# Fitting a minibinder to a putative acetyltransferase

The surface this binder covers is a patch of helices and loops on a putative acetyltransferase from Chloroflexota. One side is charged and rich in arginine, while the other is a largely nonpolar stretch of helix with a short loop leading into it. The binder is a helical protein of 88 residues. Nothing here was made or tested in a lab: all structures and binding effects are predictions.

Target sequence: MYIELMREVTDEIIAAFEKLMPQLNHHLSAPTHDELQKMAASQATHVFFARLPDEHGQIVGSATLGTYRTPTGLHAWIEDVVVDRSARRKGVGRALTEACLEQARALGLSEVNLTSRSARCAANLLYQAMGFIRRETNLYRYSLQD

Starting binder: MSDAEIYRALMRKLKRNMRQVFRQARALGHSREQAKDQAADIGYDYLGLARQNPEKAAAIRALQGDATDDEIMKDLMQQADDDDDFWQ

The two are predicted to dock like this:
């Protein structure tokens, strides 16, 4: 298995997101080429891909580390962890999560956050086994679309 | 701890995690087959984590030889299905 950071946008990457995004949420489509270029150019966005079986293999998963700075310091979240259905049970999701944690450590972060739906029972237990602590807090959303 | 003791402790924890995932999935309204499917997922993930630890990886090799995670999990899922109390 080979984990890599997105450094530039390719046709392969676009095709990979076309396949992966509906598996994350069936309403999602792939990002546009322009949106992907903005992600690749951002110092605050770190998009990782997983390939099987090696660096010449197909892209089978993605995860994103997002960062932002506030008066309390640099903060980070792991977003959009998705693994192709055909690549399940091969440690891909864990490896992508580990790559995000390694990147955060290299950036000098002391902690990384994520959210996960309660129905993702196996993933939630995996995060705890990896050392994530389940927090008791509320997540609130305000819609800006009228 | 011996390789056998390490392996037994690993398998106990793996089975406990699988049962926990099964029960949680069932409580959320998943079918028995969907709940078993998620339980299998945590079994694979836990084996993957165990292989990153040198002591646990050595214990797996000592007790399972060259068996793949698929082979280990196939036997484990069969044992679970044969145990009347496992999927409770």
């Amino acid at each position: 298995m080979y984990i890599e950071l997105m450094r530039e946008v390719t046709d392969e990457i676009i095709a990979a997101f076309e396949k992966l995004m509906p598996q994350l949420n069936h309403h999602l489509s792939a990002p546009t080429h322009d949106e992907l270029q903005k992600m690749a150019a951002s110092q605050a966005t770190h998009v990782f891909f997983a390939r099987l079986p090696d660096e010449h293999g197909q892209i089978v998963g993605s995860a994103t580390l997002g960062t932002y700075r506030t008066p309390t310091g640099l903060h980070a979240w792991i977003e959009d962890v998705v693994v192709d259905r055909s690549a399940r049970r091969k440690g891909v999701g864990r490896a992508l999560t580990e790559a995000c944690l390694e990147q955060a450590r290299a950036l000098g972060l002391s902690e990384v956050n994520l959210t996960s739906r309660s129905a993702r029972c196996a993933a939630n237990l995996l995060y705890q086994a990896m050392g994530f602590i389940r927090r008791e807090t509320n997540l609130y959303r305000y819609s800006l679309q009228d | 701890m011996s390789d056998a003791e390490i392996y037994r402790a690993l398998m106990r924890k793996l089975k406990r995690n699988m049962r926990q995932v099964f029960r949680q999935a069932r409580a959320l309204g998943h079918s028995r087959e969907q709940a078993k499917d998620q339980a299998a997922d945590i079994g694979y993930d836990y084996l993957g984590l165990a292989r990153q630890n040198p002591e646990k990886a050595a214990a797996i090799r000592a007790l399972q030889g060259d068996a793949t995670d698929d082979e280990i999990m196939k036997d484990l899922m069969q044992q679970a299905d044969d145990d009347d109390d496992f999927w409770q």

A script chose the mutations, all of them in the binder. Each step was built on the best design so far, called the template, and compared with it.

## Step 1: D37Q + L49V

Honestly, the D37Q + L49V mutant looked like a big step backward in predicted binding. In the binder's helix 2, D37 had formed salt bridges with target R88 and R89 and a backbone hydrogen bond to R89, while L49 had rested against target R94, L126 and A129. Glutamine gives up the charge and valine shortens the reach. Either could have hurt, and the variant could not be placed reliably on the target. The starting design remained the template.

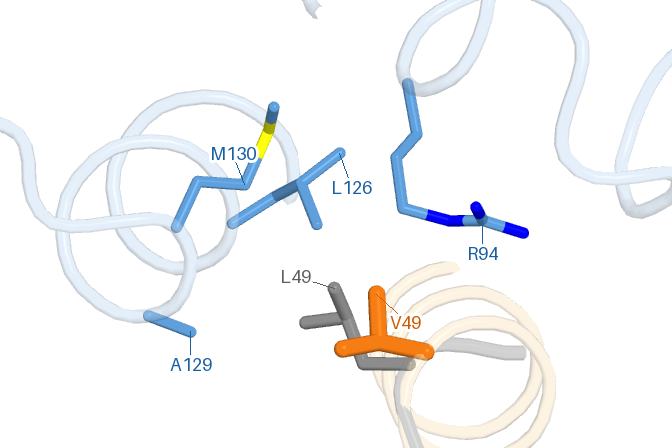
L49V near target R94, L126, A129 and M130, with the variant laid onto the earlier pose, the old side chain gray, the new one orange and target residues blue. These views use one predicted model apiece and draw its polar contacts as dashes; a bond that most other predictions lack is treated as absent in the text.

## Step 2: L28I + D41E

Seemingly, the L28I + D41E variant had lower predicted affinity than the template. L28, in helix 1, had only grazed target S118, A119 and C121, whereas D41, in helix 2, had paired with target R88 and R89. Glutamate keeps the charge but holds it farther out, which may fit those arginines less well. The new binding position was uncertain, however, and isoleucine's branching could also have mattered. Both mutations were dropped.

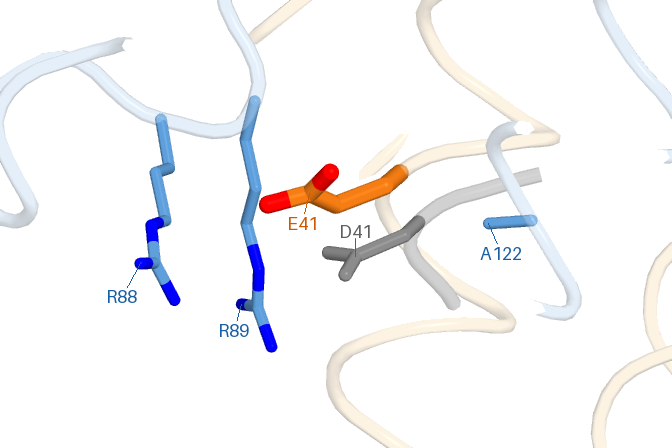
D41E beside target R88, R89 and A122.

## Step 3: N17Y + D75E

Following N17Y + D75E, the complex was predicted to be more stable. In helix 1, N17 had just brushed target L125, and Y17 settled against it, a natural pairing of aromatic ring and leucine. Position 75, in helix 4, had no lasting target contact before or after, so tyrosine was the likelier contributor, though it was not tried alone. Binder L49 lost its contact with target L126, but the pair became the new template.

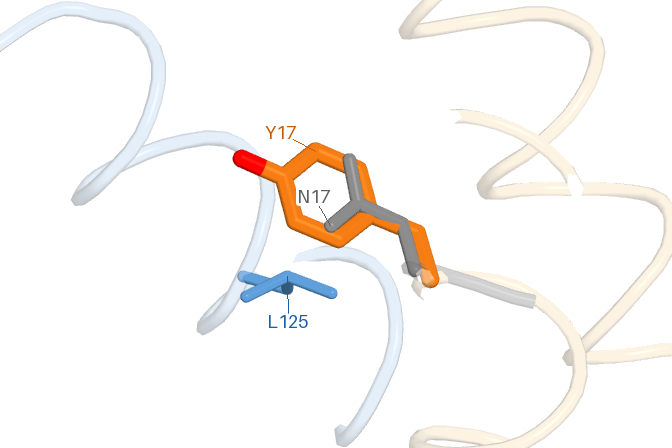
N17Y next to target L125.

## Step 4: L28A

The L28A variant's predicted affinity probably sank below the template's. By now L28 was leaning on target A119, and alanine was too short to keep that contact. Binder Q38 also lost its hydrogen bond to the backbone of target C121, although L49 picked up target M130. Leucine may have helped steady the binder against the target's loop, and it was retained.

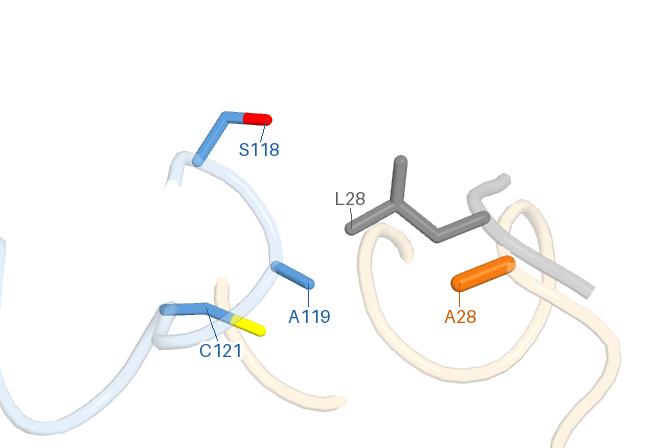
L28A with target S118, A119 and C121.

## Step 5: V21A

Per the calculations, V21A appeared to boost binding. V21, in helix 1, had pressed against target C121, A122 and L125, while alanine only skimmed C121 and L125. Other binder residues gained contacts: Y17 with target A129, Q38 with C121 and L49 with M130. A smaller side chain that favors helices may have let its neighbors seat better. V21A joined the template.

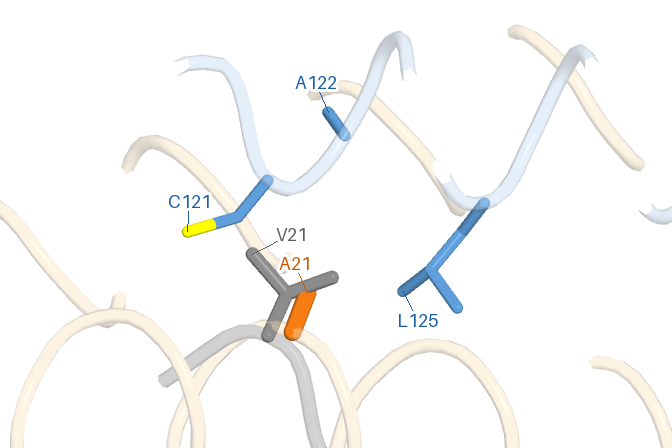
V21A facing target C121, A122 and L125.

## Step 6: A21S + I42V

Honestly, A21S + I42V looked like a major setback for modelled binding. Serine kept alanine's faint contacts with target C121 and L125, but put a hydroxyl beside a nonpolar surface. In helix 2, I42 had spanned target A122, L125 and L126, and the shorter valine no longer reached L126. Binder Q38 also lost its contact with target C121 and its hydrogen bonds to the backbone of C121 and A122. Either mutation might have caused this loosening, and neither was kept.

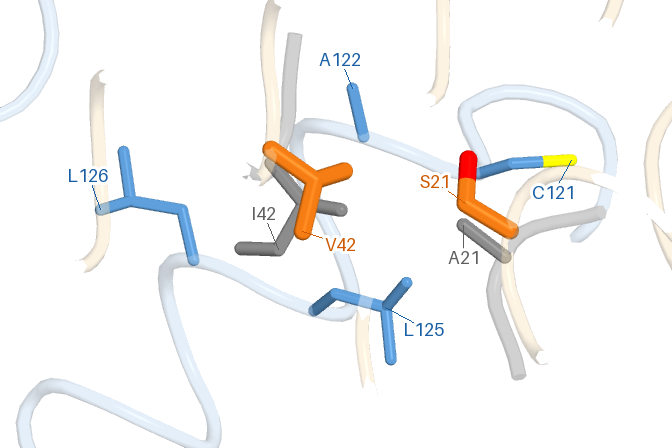
I42V and A21S with target C121, A122, L125 and L126.

## Step 7: Q38W + Y44F

Seemingly, Q38W + Y44F had far lower computed affinity than the template, and no dependable bound arrangement emerged. In helix 2, Q38 had nestled against target C121 and hydrogen-bonded to the backbone of C121 and A122, while Y44 lay against target R89. Phenylalanine preserves that ring, but tryptophan replaces a slim amide with something bulky and rigid. That made Q38W the stronger suspect, though not a proven one. The template stood.

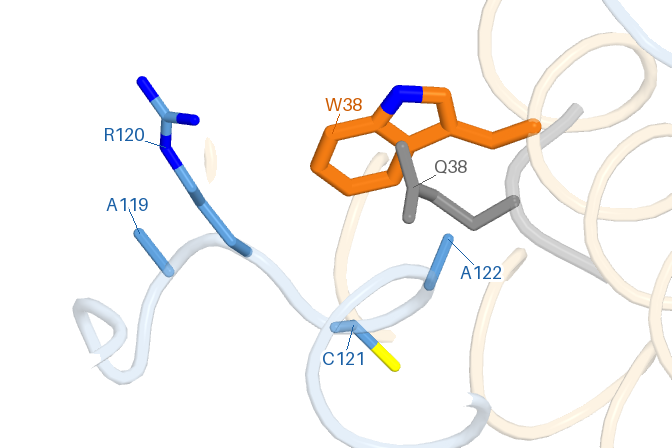
Q38W beside target A119, R120, C121 and A122.

## Step 8: Q20D + D41W

Following Q20D + D41W, the modelled complex was much less stable, with no trustworthy placement for the binder. Q20, in helix 1, had rested on target L125, where a short, charged aspartate is a poor chemical match. Tryptophan at 41 removed the acid that had paired with target R88 and R89. Both changes plausibly contributed, and both were discarded.

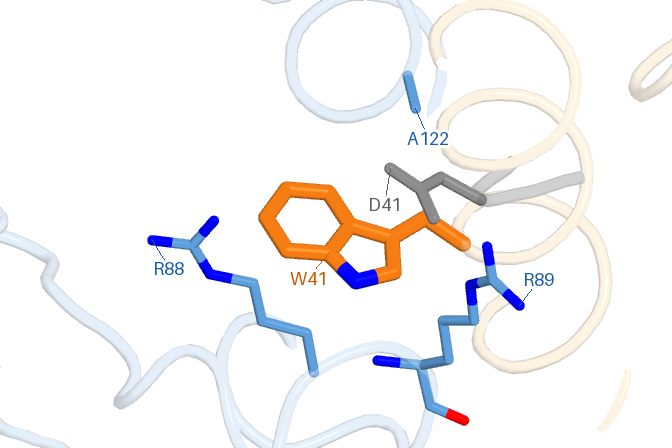
D41W near target R88, R89 and A122.

## Step 9: Q20F + Q52E

Predicted affinity for Q20F + Q52E probably fell far below the template's. Q52, in helix 2, had hydrogen-bonded to target E98, so a glutamate there would set negative charge against negative charge. Phenylalanine could in principle suit target L125, the partner of Q20, but might have been too large. With the binding position unresolved, the two effects could not be separated. Both glutamines stayed.

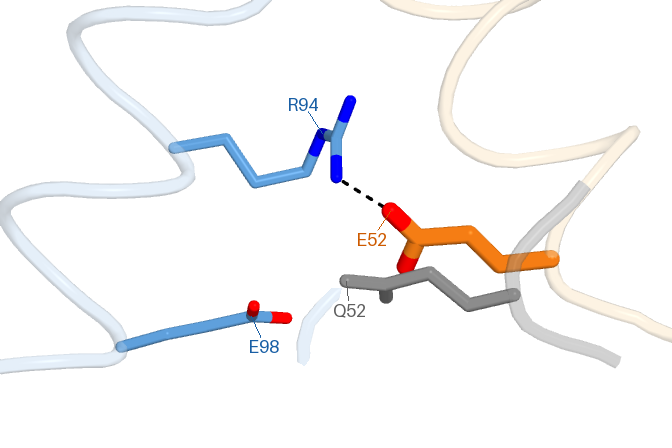
Q52E with target R94 and E98.

## Step 10: H30F + A40M

Per the modelling, H30F + A40M appeared to strengthen binding. H30, in a binder loop, had scarcely reached target A119, and phenylalanine made firm contact with it. In helix 2, methionine turned A40's glancing contact with target R89 into a solid one, as suits a flexible nonpolar chain beside arginine's long stem. Binder Q38 also gained a hydrogen bond to the backbone of target A119. The mutations shared the credit and entered the template together.

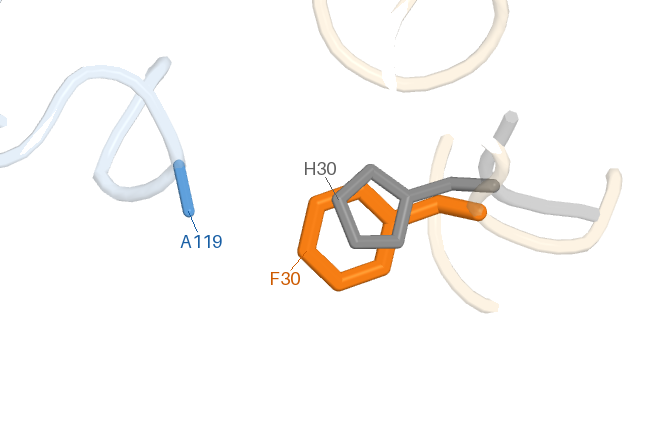
H30F next to target A119.

## Step 11: D3E + K56L

Honestly, D3E + K56L looked like a wash for predicted binding. Neither position 3 in helix 1 nor position 56 in helix 3 held on to the target, before or after. Binder Y46 gained a contact with target A129, without evident benefit. The template was left unchanged.

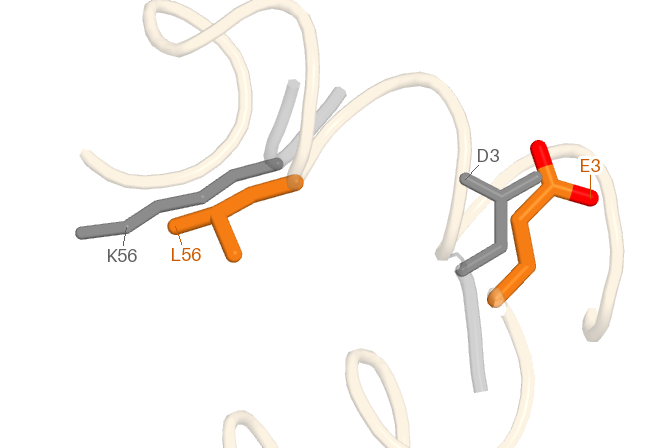
D3E and K56L, with no target residue close enough to be drawn.

## Step 12: Y46P

Seemingly, Y46P had much weaker predicted affinity than the template, and its position on the target became uncertain. Y46 had only brushed target A129, so losing that contact hardly explained the result. Proline cannot donate a backbone hydrogen bond and may have distorted helix 2, which carried most of the interface. The tyrosine might also have supported the binder's own fold, and it stayed.

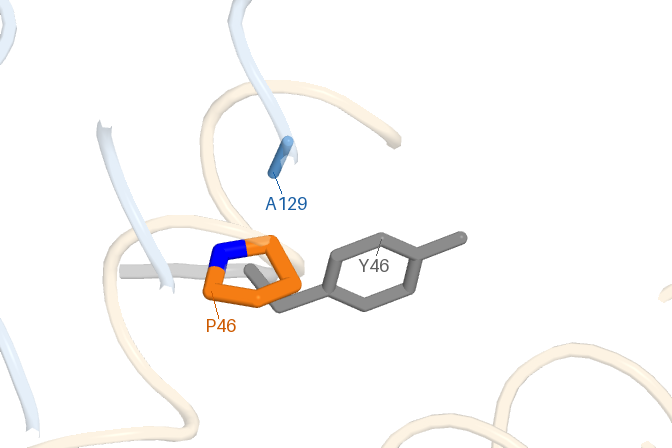
Y46P near target A129.

## Step 13: Q38I + D45L

Following Q38I + D45L, the complex was computed to be far less stable and lacked a convincing arrangement. Isoleucine's side chain cannot make the hydrogen bonds that Q38 had formed with the backbone of target A119, C121 and A122. D45, also in helix 2, had lain against target L126, which leucine would seem to suit. Suspicion therefore fell on Q38I, although D45L was never tried alone. Neither was carried forward.

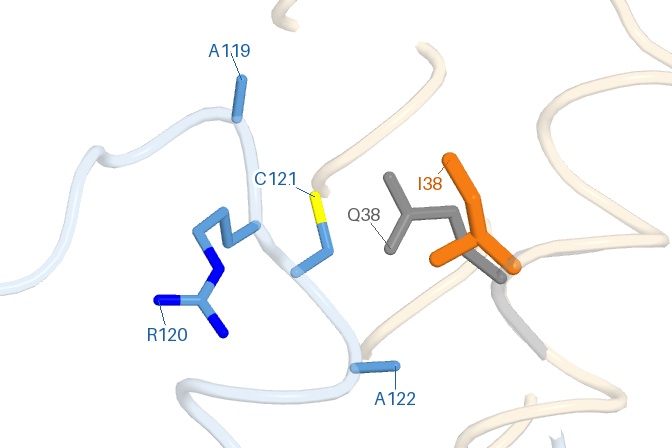
Q38I with target A119, R120, C121 and A122, the variant laid onto the earlier pose.

## Step 14: G48W + Q52Y

The G48W + Q52Y variant probably dropped below the template in modelled affinity. G48, in helix 2, had just grazed target R94. Tryptophan spread across target M1, K90, G91 and R94 and hydrogen-bonded to the backbone of K90. Y52 leaned on target R94 but gave up glutamine's hydrogen bond to E98, and binder Y46 gained contact with target A129. The lost bond or crowding between the rings may have outweighed the gains, though the contacts alone did not settle it. The pair was set aside.

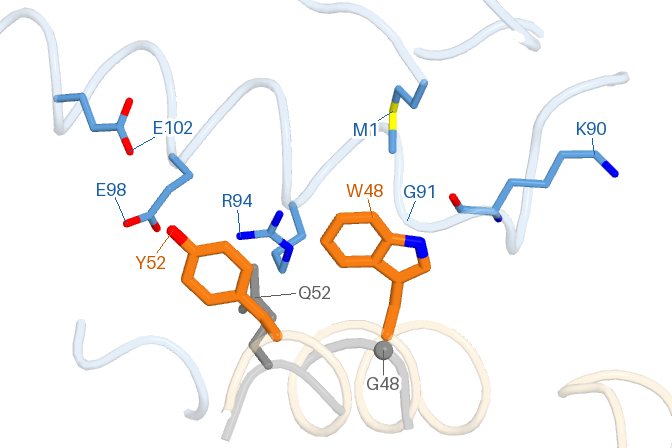
G48W and Q52Y among target M1, K90, G91, R94, E98 and E102.

## Step 15: A25Y

Per the predictions, A25Y appeared to compromise binding badly. A25, in helix 1, had lightly touched target C121. Tyrosine pressed against C121 and A122 and hydrogen-bonded to the A122 backbone, and binder L28 gained contact with target A119. However, binder F30 lost A119, and Q38 lost its hydrogen bonds to the backbone of A119 and C121. The ring seemed to have intruded on the site those residues used, so alanine remained.

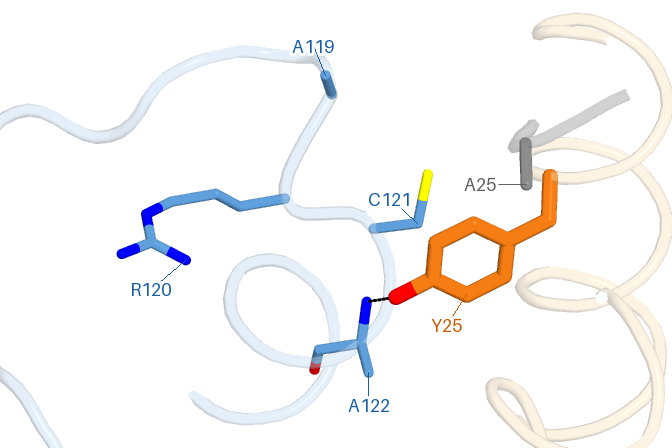
A25Y with target A119, R120, C121 and A122.

## Step 16: Y17H + Y46S

Honestly, Y17H + Y46S looked like a large loss in expected binding, with no clear position on the target. Y17 had covered target L125 and A129, and Y46 had skimmed A129. Both replacements were smaller and more polar, which may have left this nonpolar patch poorly covered or weakened the binder's fold. Both tyrosines were retained.

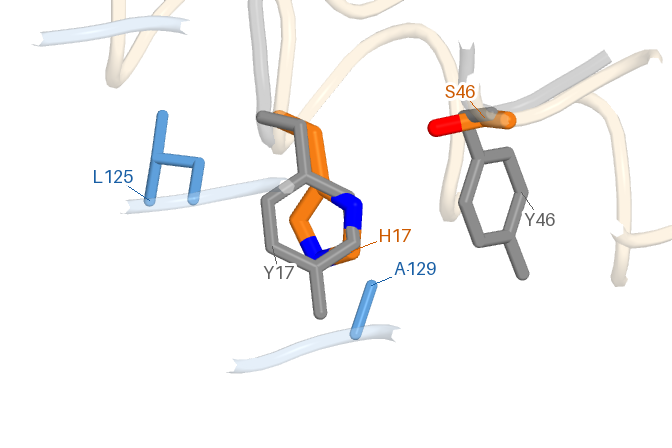
Y17H and Y46S beside target L125 and A129.

## What this target wants

The best design came from step 10 and carried N17Y + V21A + H30F + A40M + D75E. It was predicted to bind far better than the starting design, with a confidently modelled interface.

Final binder: MSDAEIYRALMRKLKRYMRQAFRQARALGFSREQAKDQAMDIGYDYLGLARQNPEKAAAIRALQGDATDDEIMKELMQQADDDDDFWQ

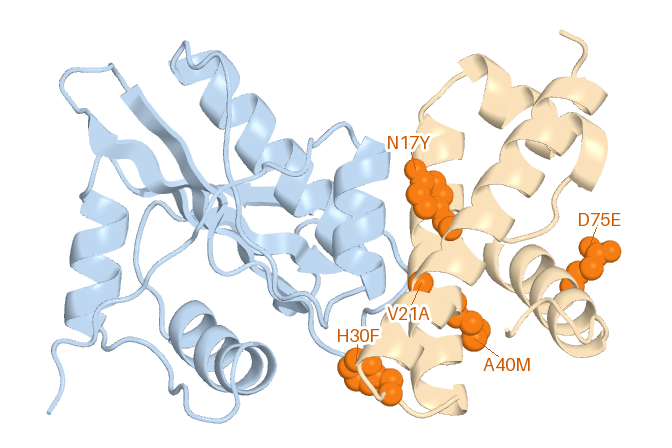
The whole final complex, with the target pale blue, the binder pale orange and side chains that differ from the start as orange spheres.

On the charged side, the predictions favor aspartates at binder positions 37 and 41 facing target R88 and R89, with M40 and Y44 lying along R89. Neutral Q52 supplies a hydrogen bond to target E98.

On the nonpolar side, they favor an aromatic ring at binder position 17 over target L125 and A129, and full-length aliphatic side chains at 42 and 49, with I42 against target A122, L125 and L126, and L49 against R94, A129 and M130. Binder Q20, Q24 and D45 add contacts with target L125, C121 and L126, respectively.

Around the target's loop, they favor glutamine at binder position 38 to hydrogen-bond with the backbone of A119, C121 and A122, and phenylalanine at 30 against A119. Nearby, leucine suits position 28, and small alanines suit 21 and 25.

The predictions argue against bulk at 25, proline within helix 2 and, less certainly because those mutations came in pairs, replacing D37, Q38 or D41 or placing an acid opposite target E98. New contacts seemed to help most when they left the existing hydrogen bonds intact.